# A minibinder on the helix and strand of an IclR-ED domain

An arginine juts from a helix of our target, an IclR-ED domain-containing protein from Actinomycetes, placing a positive charge beside a stretch of leucines, isoleucines and valine. A 66-residue minibinder covers this patch. The structures here are models, and every effect on binding is a prediction drawn from them, not a measurement.

Target sequence: MPMHCTATGKVLLAFGPRNLVEEVLASPLERRTPHTVNAPGVLLNELARAKANGYAVEYEQTRVGYASVAIPLTGATGFTTGALSITAPTFRADVDKYAGLLAMVSHRITKTISAMRSSAGVP

Starting binder: MEAKFTMEFFFDPDSEDVEEIREALRELLERVKEADDDDDDDFQVMLIIMIGGNPITLRVTAEDEQ

Modelled complex:
Amino acid sequence: MPMHCTATGKVLLAFGPRNLVEEVLASPLERRTPHTVNAPGVLLNELARAKANGYAVEYEQTRVGYASVAIPLTGATGFTTGALSITAPTFRADVDKYAGLLAMVSHRITKTISAMRSSAGVP
Amino acid sequence: MEAKFTMEFFFDPDSEDVEEIREALRELLERVKEADDDDDDDFQVMLIIMIGGNPITLRVTAEDEQ
Repeated sequence: MPMHCTATGKVLLAFGPRNLVEEVLASPLERRTPHTVNAPGVLLNELARAKANGYAVEYEQTRVGYASVAIPLTGATGFTTGALSITAPTFRADVDKYAGLLAMVSHRITKTISAMRSSAGVP
Repeated sequence: MEAKFTMEFFFDPDSEDVEEIREALRELLERVKEADDDDDDDFQVMLIIMIGGNPITLRVTAEDEQ
């Protein structure tokens, strides 16, 4: 998945390790739709907004007619262990509603991921 | 509603923890469908898990399977 234009990718870039941003910006950003943010400066502003809001939103940057909202899954150590998103038709997308729905299940999922990592012996 | 799950290497697909993840994602899908009064395949829920710095995708969609 192109990380620069997906909501989950934007979450991982905004809340994840700094080198991930450097890696993504080391190559030209693919334009998936006429709406794709493919300028590094604009992307960095989106990531800053996502960090301030606690969620990322993308409108038709990956696929015309669809929008996505994503949140980080933050482990007990404060590090992001993943991202969770909803994608819906743009005319139907409600950012506040979707961020709330994601938040309702996020703790349950994050707790289970932590248990899975311990059982598998994965850091 | 059918749901697609893509799970990678480190997890037994039949484990209790994986099933818990599936149930949580299924719950999320149901709440989205209830909130939008729509039960077709327009929605997708996606979970990405970071393993050793590598993302692994678990994707759940509300669509008819091929």

The arginine is R108. The binder's first helix runs past it, an acidic binder loop reaches R92 and K97, and the binder's second strand pairs with the target's backbone from T81 to T87. Residues written like R108 are the target's unless marked as the binder's, and "position" always refers to the binder. Each variant is built on and compared with the incumbent, the best design so far.

## The acidic loop and the helix face

Is the variant with D to F at position 38 predicted to bind less well than the incumbent?

Result: No, about as well. The loop aspartate forms a salt bridge with R92, while phenylalanine lies against R92 and A88. The new nonpolar contact may offset the lost charge pair. The starting design remains the incumbent.

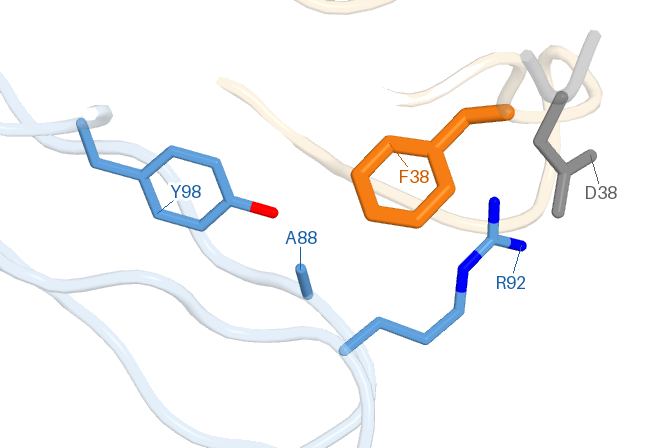
D to F at position 38 with target A88, R92 and Y98; close-ups show the old side chain in gray, the new in orange and target residues in blue. Throughout, dashed lines are the polar contacts of just the one model drawn; the discussion ignores those that don't recur across predictions.

Up, down or flat: predicted binding after V to A at position 32?

Result: Flat. Alanine at this helix position still touches I86, so valine's extra methyl groups seem dispensable. Valine stays.

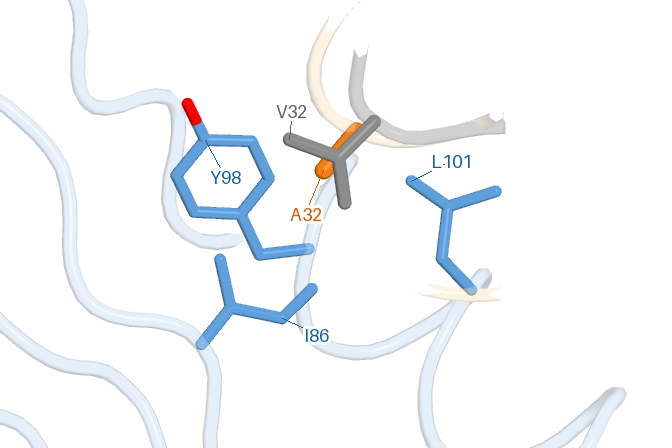
V to A at position 32, with target I86, Y98 and L101.

Where does predicted binding stand after F to K at position 10, E to R at position 23 and L to I at position 28?

Result: Level with the incumbent. In the helix, the binder's L28 nestles among L84, I86, L101, L102 and V105, and isoleucine keeps all but L101. Loop position 10 loses its contact with V122, and position 23 only grazes R108 with either charge. None of the three is kept.

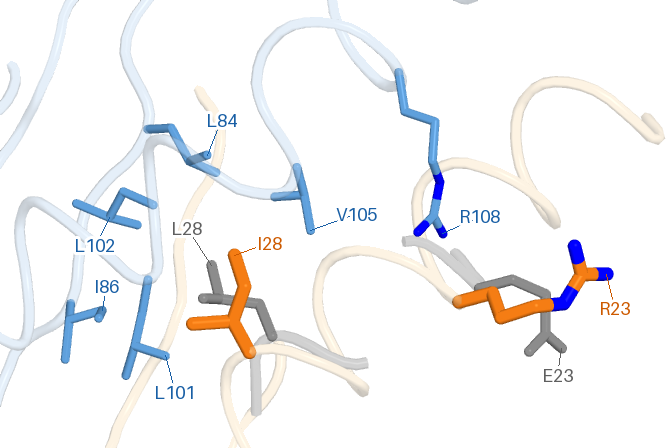
L to I at position 28 and E to R at position 23, with target L84, I86, L101, L102, V105 and R108.

What is the predicted outcome of L to F at position 28?

Result: A large reduction. The model can no longer place the binder reliably, so there are no new contacts to read. Since isoleucine fits, the likely explanation is that this hydrophobic pocket lacks room for a rigid ring. Leucine stays.

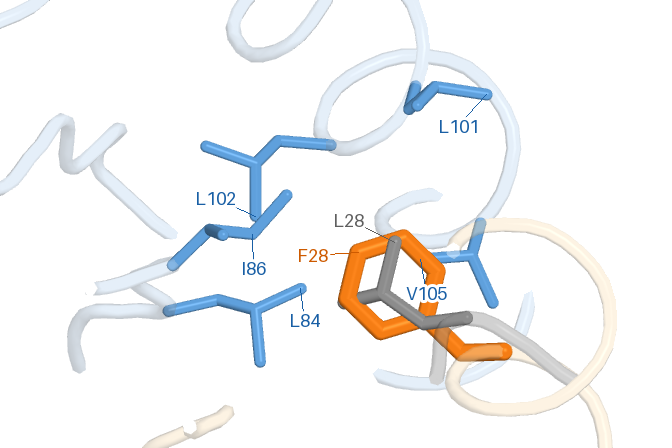
L to F at position 28, with target L84, I86, L101, L102 and V105.

How does modelled binding shift, if at all, with F to D at position 11, I to N at position 21 and D to G at position 42?

Result: It shifts downward. The binder's F11, in a loop, rests on M116, and its helical I21 covers I109, T112 and M116. Of these, the polar replacements keep only T112, and glycine at loop position 42 loosens the contact with P89. Uncovering hydrophobic surface is a plausible cause, though no single replacement can be blamed. All are dropped.

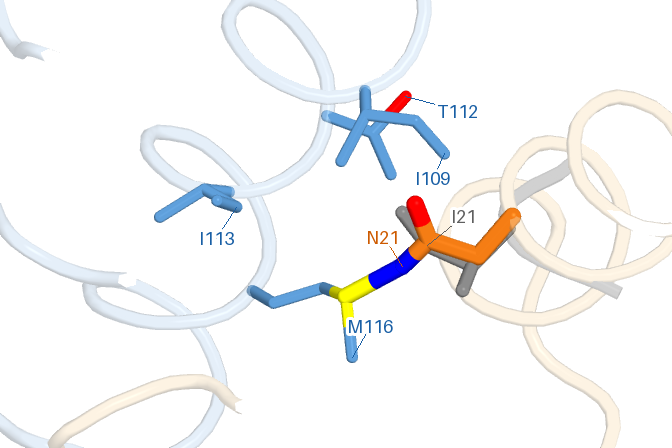
I to N at position 21, with target I109, T112, I113 and M116.

## The end of the strand

Do E to D at position 27, A to L at position 35 and M to P at position 50 leave predicted binding intact?

Result: Yes, essentially untouched. In the helix, the shorter acid still pairs with R108, and leucine extends the K97 contact to Y98 and L101. At the strand's end, proline still touches L12 but loses methionine's contact with T81 and the backbone hydrogen bonds to T81 and R117. Gains and losses may cancel, and the incumbent stands.

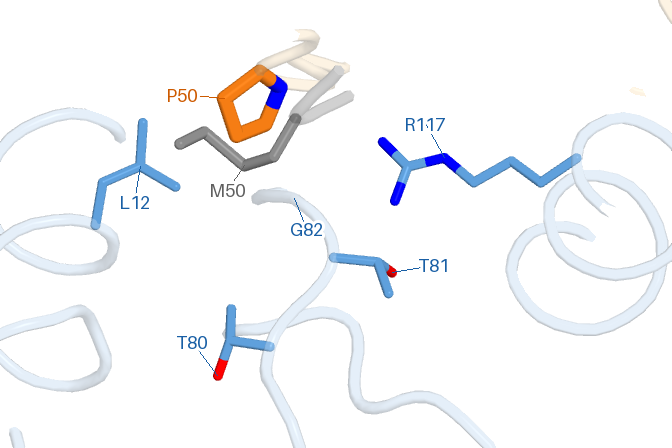
M to P at position 50, with target L12, T80, T81, G82 and R117.

Is M to P at position 50, on its own, expected to weaken binding?

Result: No, the variant does about as well. Proline, which has no backbone NH to donate, again loses the T81 bond, though here it holds R117 as well as L12. This last rung of the strand pairing appears expendable. Methionine stays.

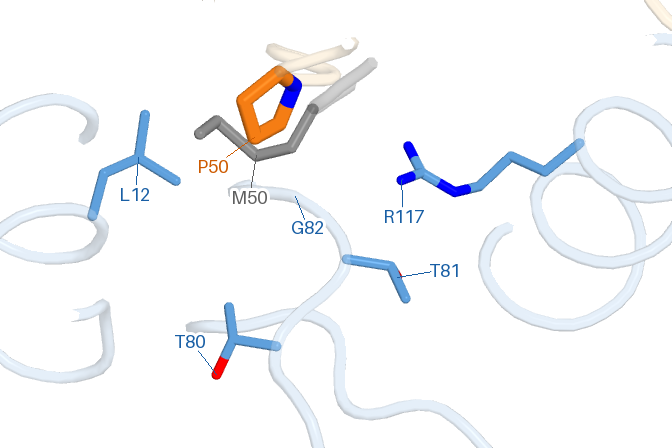
M to P at position 50 as a single replacement, with target L12, T80, T81, G82 and R117.

## The helix rim and the paired strand

Up, down or flat: computed binding after D to Q at position 17?

Result: Flat. Like aspartate, glutamine at this helix position lies on T112 and M116, and it adds a hydrogen bond to S119. Nearby, the salt bridge to R108 passes from the binder's E20 to its E23. The rearrangement brings no net gain and is not kept.

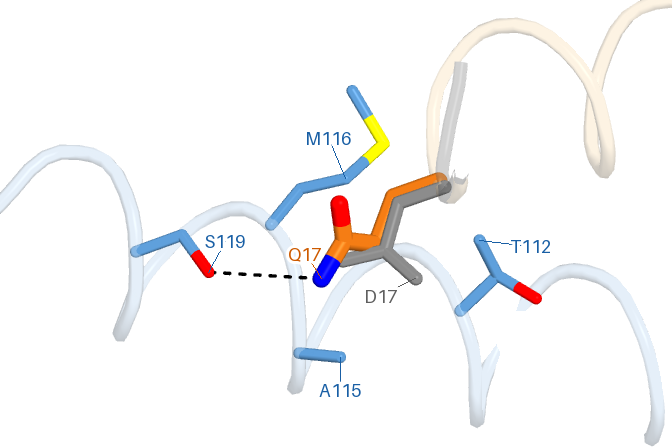
D to Q at position 17, with target T112, A115, M116 and S119.

Where does the model place a variant with F to I at position 11, E to M at position 20 and V to T at position 45?

Result: Far behind the incumbent, with no trustworthy bound arrangement. The replacements remove the ring on M116 and an acid paired with R108, and put a hydroxyl on a strand residue that skims L84, S85 and I86. Their effects cannot be separated, and all are dropped.

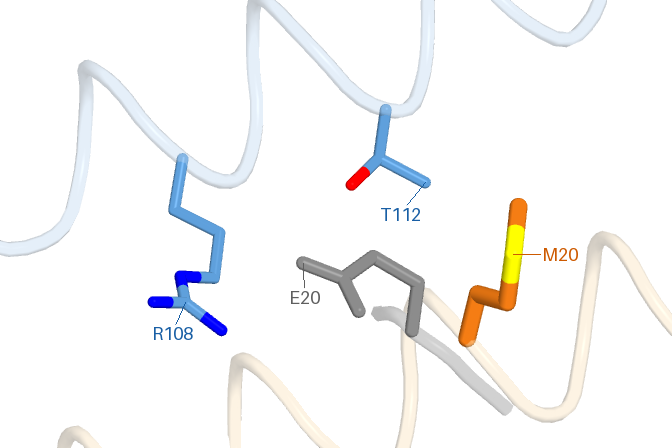
E to M at position 20, with target R108 and T112.

What is the predicted outcome of D to F at position 17, A to E at position 24 and R to D at position 31?

Result: No meaningful shift. Phenylalanine keeps M116 and trades T112 for A115 and S119. The new glutamate forms a salt bridge with R108 as the binder's E20 loses its own. At position 31, aspartate gives up arginine's contact with M104 and only brushes L101. These helix changes may balance out, and none is carried forward.

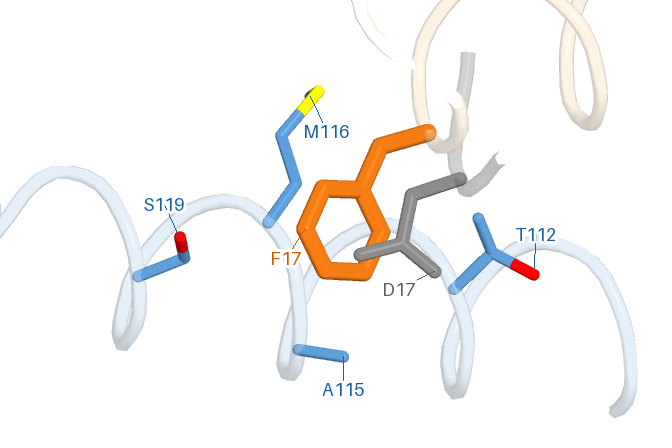
D to F at position 17, with target T112, A115, M116 and S119.

How does predicted binding shift, if at all, with V to G at position 45?

Result: It shifts downward. Valine only skims L84, S85 and I86, and glycine just S85, so the lost contact is modest. Valine favors strand geometry while glycine is flexible, which suggests that this side chain helps hold the strand in shape for pairing. Valine stays.

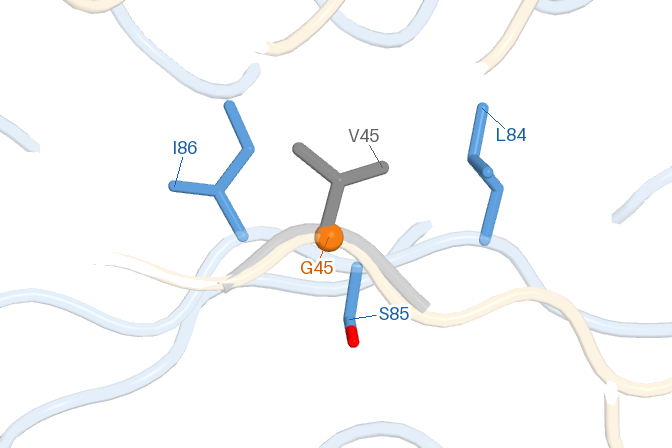
V to G at position 45, with target L84, S85 and I86.

Does E to Q at position 20 leave modelled binding intact?

Result: Yes, essentially untouched. The neutral amide forfeits the R108 salt bridge and draws back from T112. That charge pair seems optional, perhaps because the binder's E27 also pairs with R108. The incumbent is unchanged.

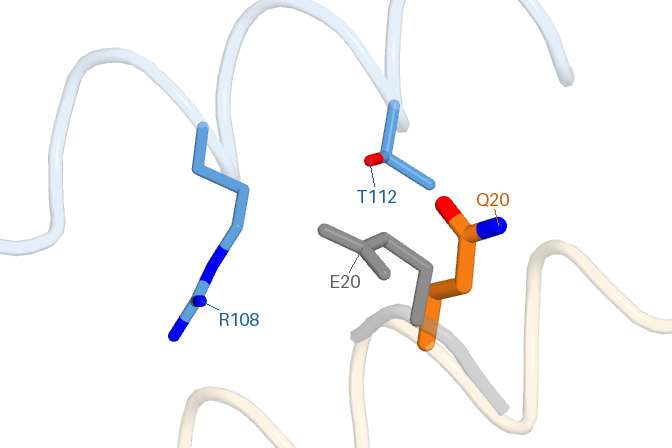
E to Q at position 20, with target R108 and T112.

Is the variant with Q to S at position 44 predicted to bind less well than the incumbent?

Result: No, it is predicted to bind better. Both residues pair with T87 through the strand backbone, so the local contacts don't explain the gain. Elsewhere, the binder's E27 reaches V105, its V32 reaches L101 and its D42 backbone bonds to R92, while contacts from its I21 to I109 and its I51 to V122 disappear. A smaller side chain may let the binder settle differently. This variant becomes the incumbent.

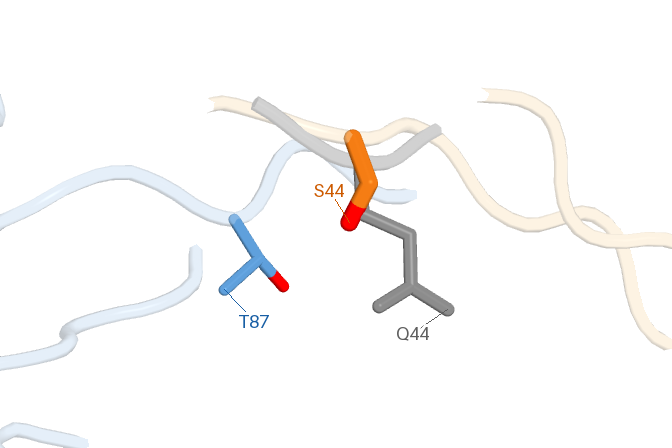
Q to S at position 44, with target T87.

Up, down or flat: expected binding after E to K at position 20?

Result: Down. Lysine loses the R108 salt bridge and scarcely reaches T112, and the binder's A24 also leaves R108. Since neutral glutamine was tolerated, bringing a positive charge near R108 may be the extra cost in this design. Glutamate stays.

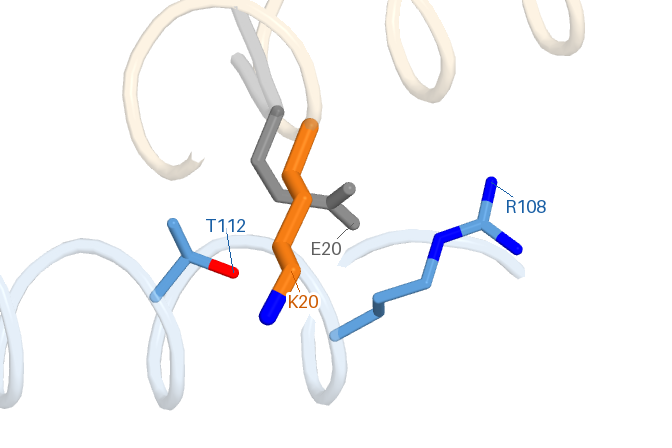
E to K at position 20, with target R108 and T112.

Where does predicted binding stand after E to R at position 16, D to F at position 17 and M to R at position 50?

Result: Ahead of the incumbent. Position 16, in the helix, has no lasting target contact before or after. Phenylalanine takes over aspartate's place on T112 and M116, where a nonpolar ring should suit the methionine. Arginine at position 50 keeps the T81 backbone bond but loses the bond to R117, and the binder's E20 no longer pairs with R108. No replacement can take sole credit, especially as the same phenylalanine appeared in an earlier, level variant. All three enter the new incumbent.

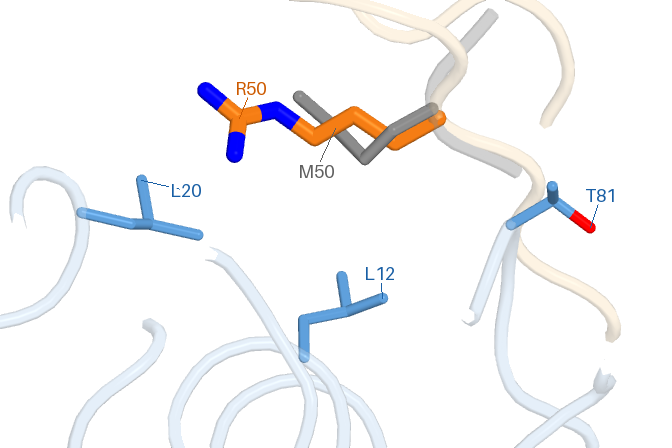
M to R at position 50, with target L12, L20 and T81.

What is the computed outcome of E to K at position 20, V to A at position 45 and P to Y at position 55?

Result: A reduction. Position 20 touches T112 with either charge, and tyrosine gives loop position 55 a new contact with L12. Valine at position 45 rests on I86 in this incumbent, whereas alanine only grazes S85. The acidic loop also loses part of its hold on R92. Trimming the valine is a suspect, given the glycine result, but this variant does not isolate it. None is kept.

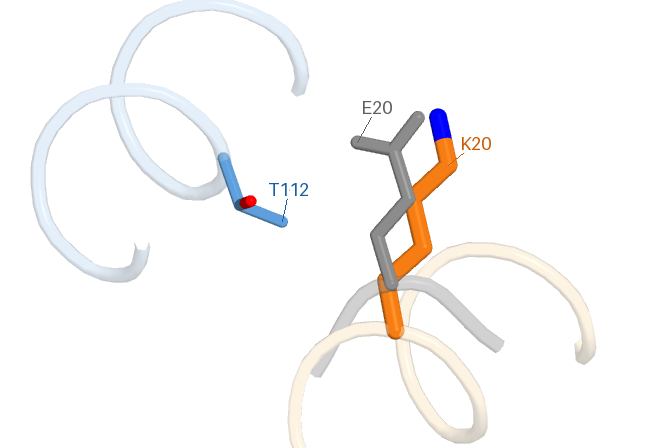
E to K at position 20 in the three-replacement variant, with target T112.

How does predicted binding shift, if at all, with E to K at position 20 alone on this incumbent?

Result: It doesn't shift appreciably. Both side chains lie on T112, and this time there is no R108 salt bridge to lose. The cost of lysine therefore seems to depend on how closely position 20 engages R108. The previous drop more likely involves position 45, position 55 or the combination. Glutamate stays.

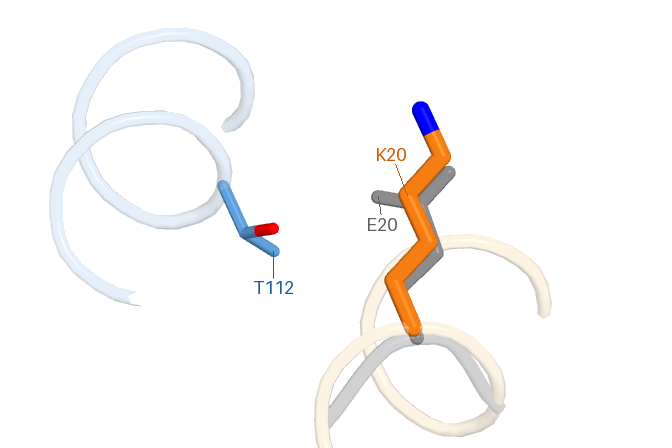
E to K at position 20 as a single replacement, with target T112.

## The whole interface

The best design carries E to R at position 16, D to F at position 17, Q to S at position 44 and M to R at position 50. It is predicted to bind far better than the starting design, and its interface is modelled with confidence.

Final binder: MEAKFTMEFFFDPDSRFVEEIREALRELLERVKEADDDDDDDFSVMLIIRIGGNPITLRVTAEDEQ

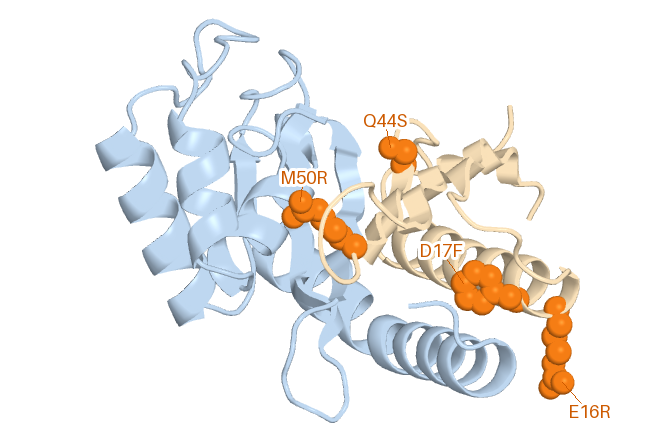
The final complex, with the target in pale blue, the binder in pale orange and side chains that differ from the start as orange spheres.

The predictions favor a helix that fills the target's hydrophobic pocket with leucine or isoleucine at position 28, and they disfavor phenylalanine there. The best design also covers T112 and M116 with nonpolar residues at positions 11, 17 and 21, although the evidence for these comes from combined replacements.

Alongside the helix, the models favor a strand paired with A83, S85 and T87, with serine over glutamine at position 44 and valine at position 45. Both variants that shrink that valine fare worse. Isoleucines and leucine at positions 47 to 49 supply nonpolar contacts, while position 50 accepts very different side chains.

Around the edge, the best model sets an acid at position 27 against R108, and loop acids at positions 36 and 40 against R92, with the first also reaching K97. The salt bridges from positions 20 and 38 each appear dispensable, but the predictions argue against lysine at position 20 when that position pairs with R108.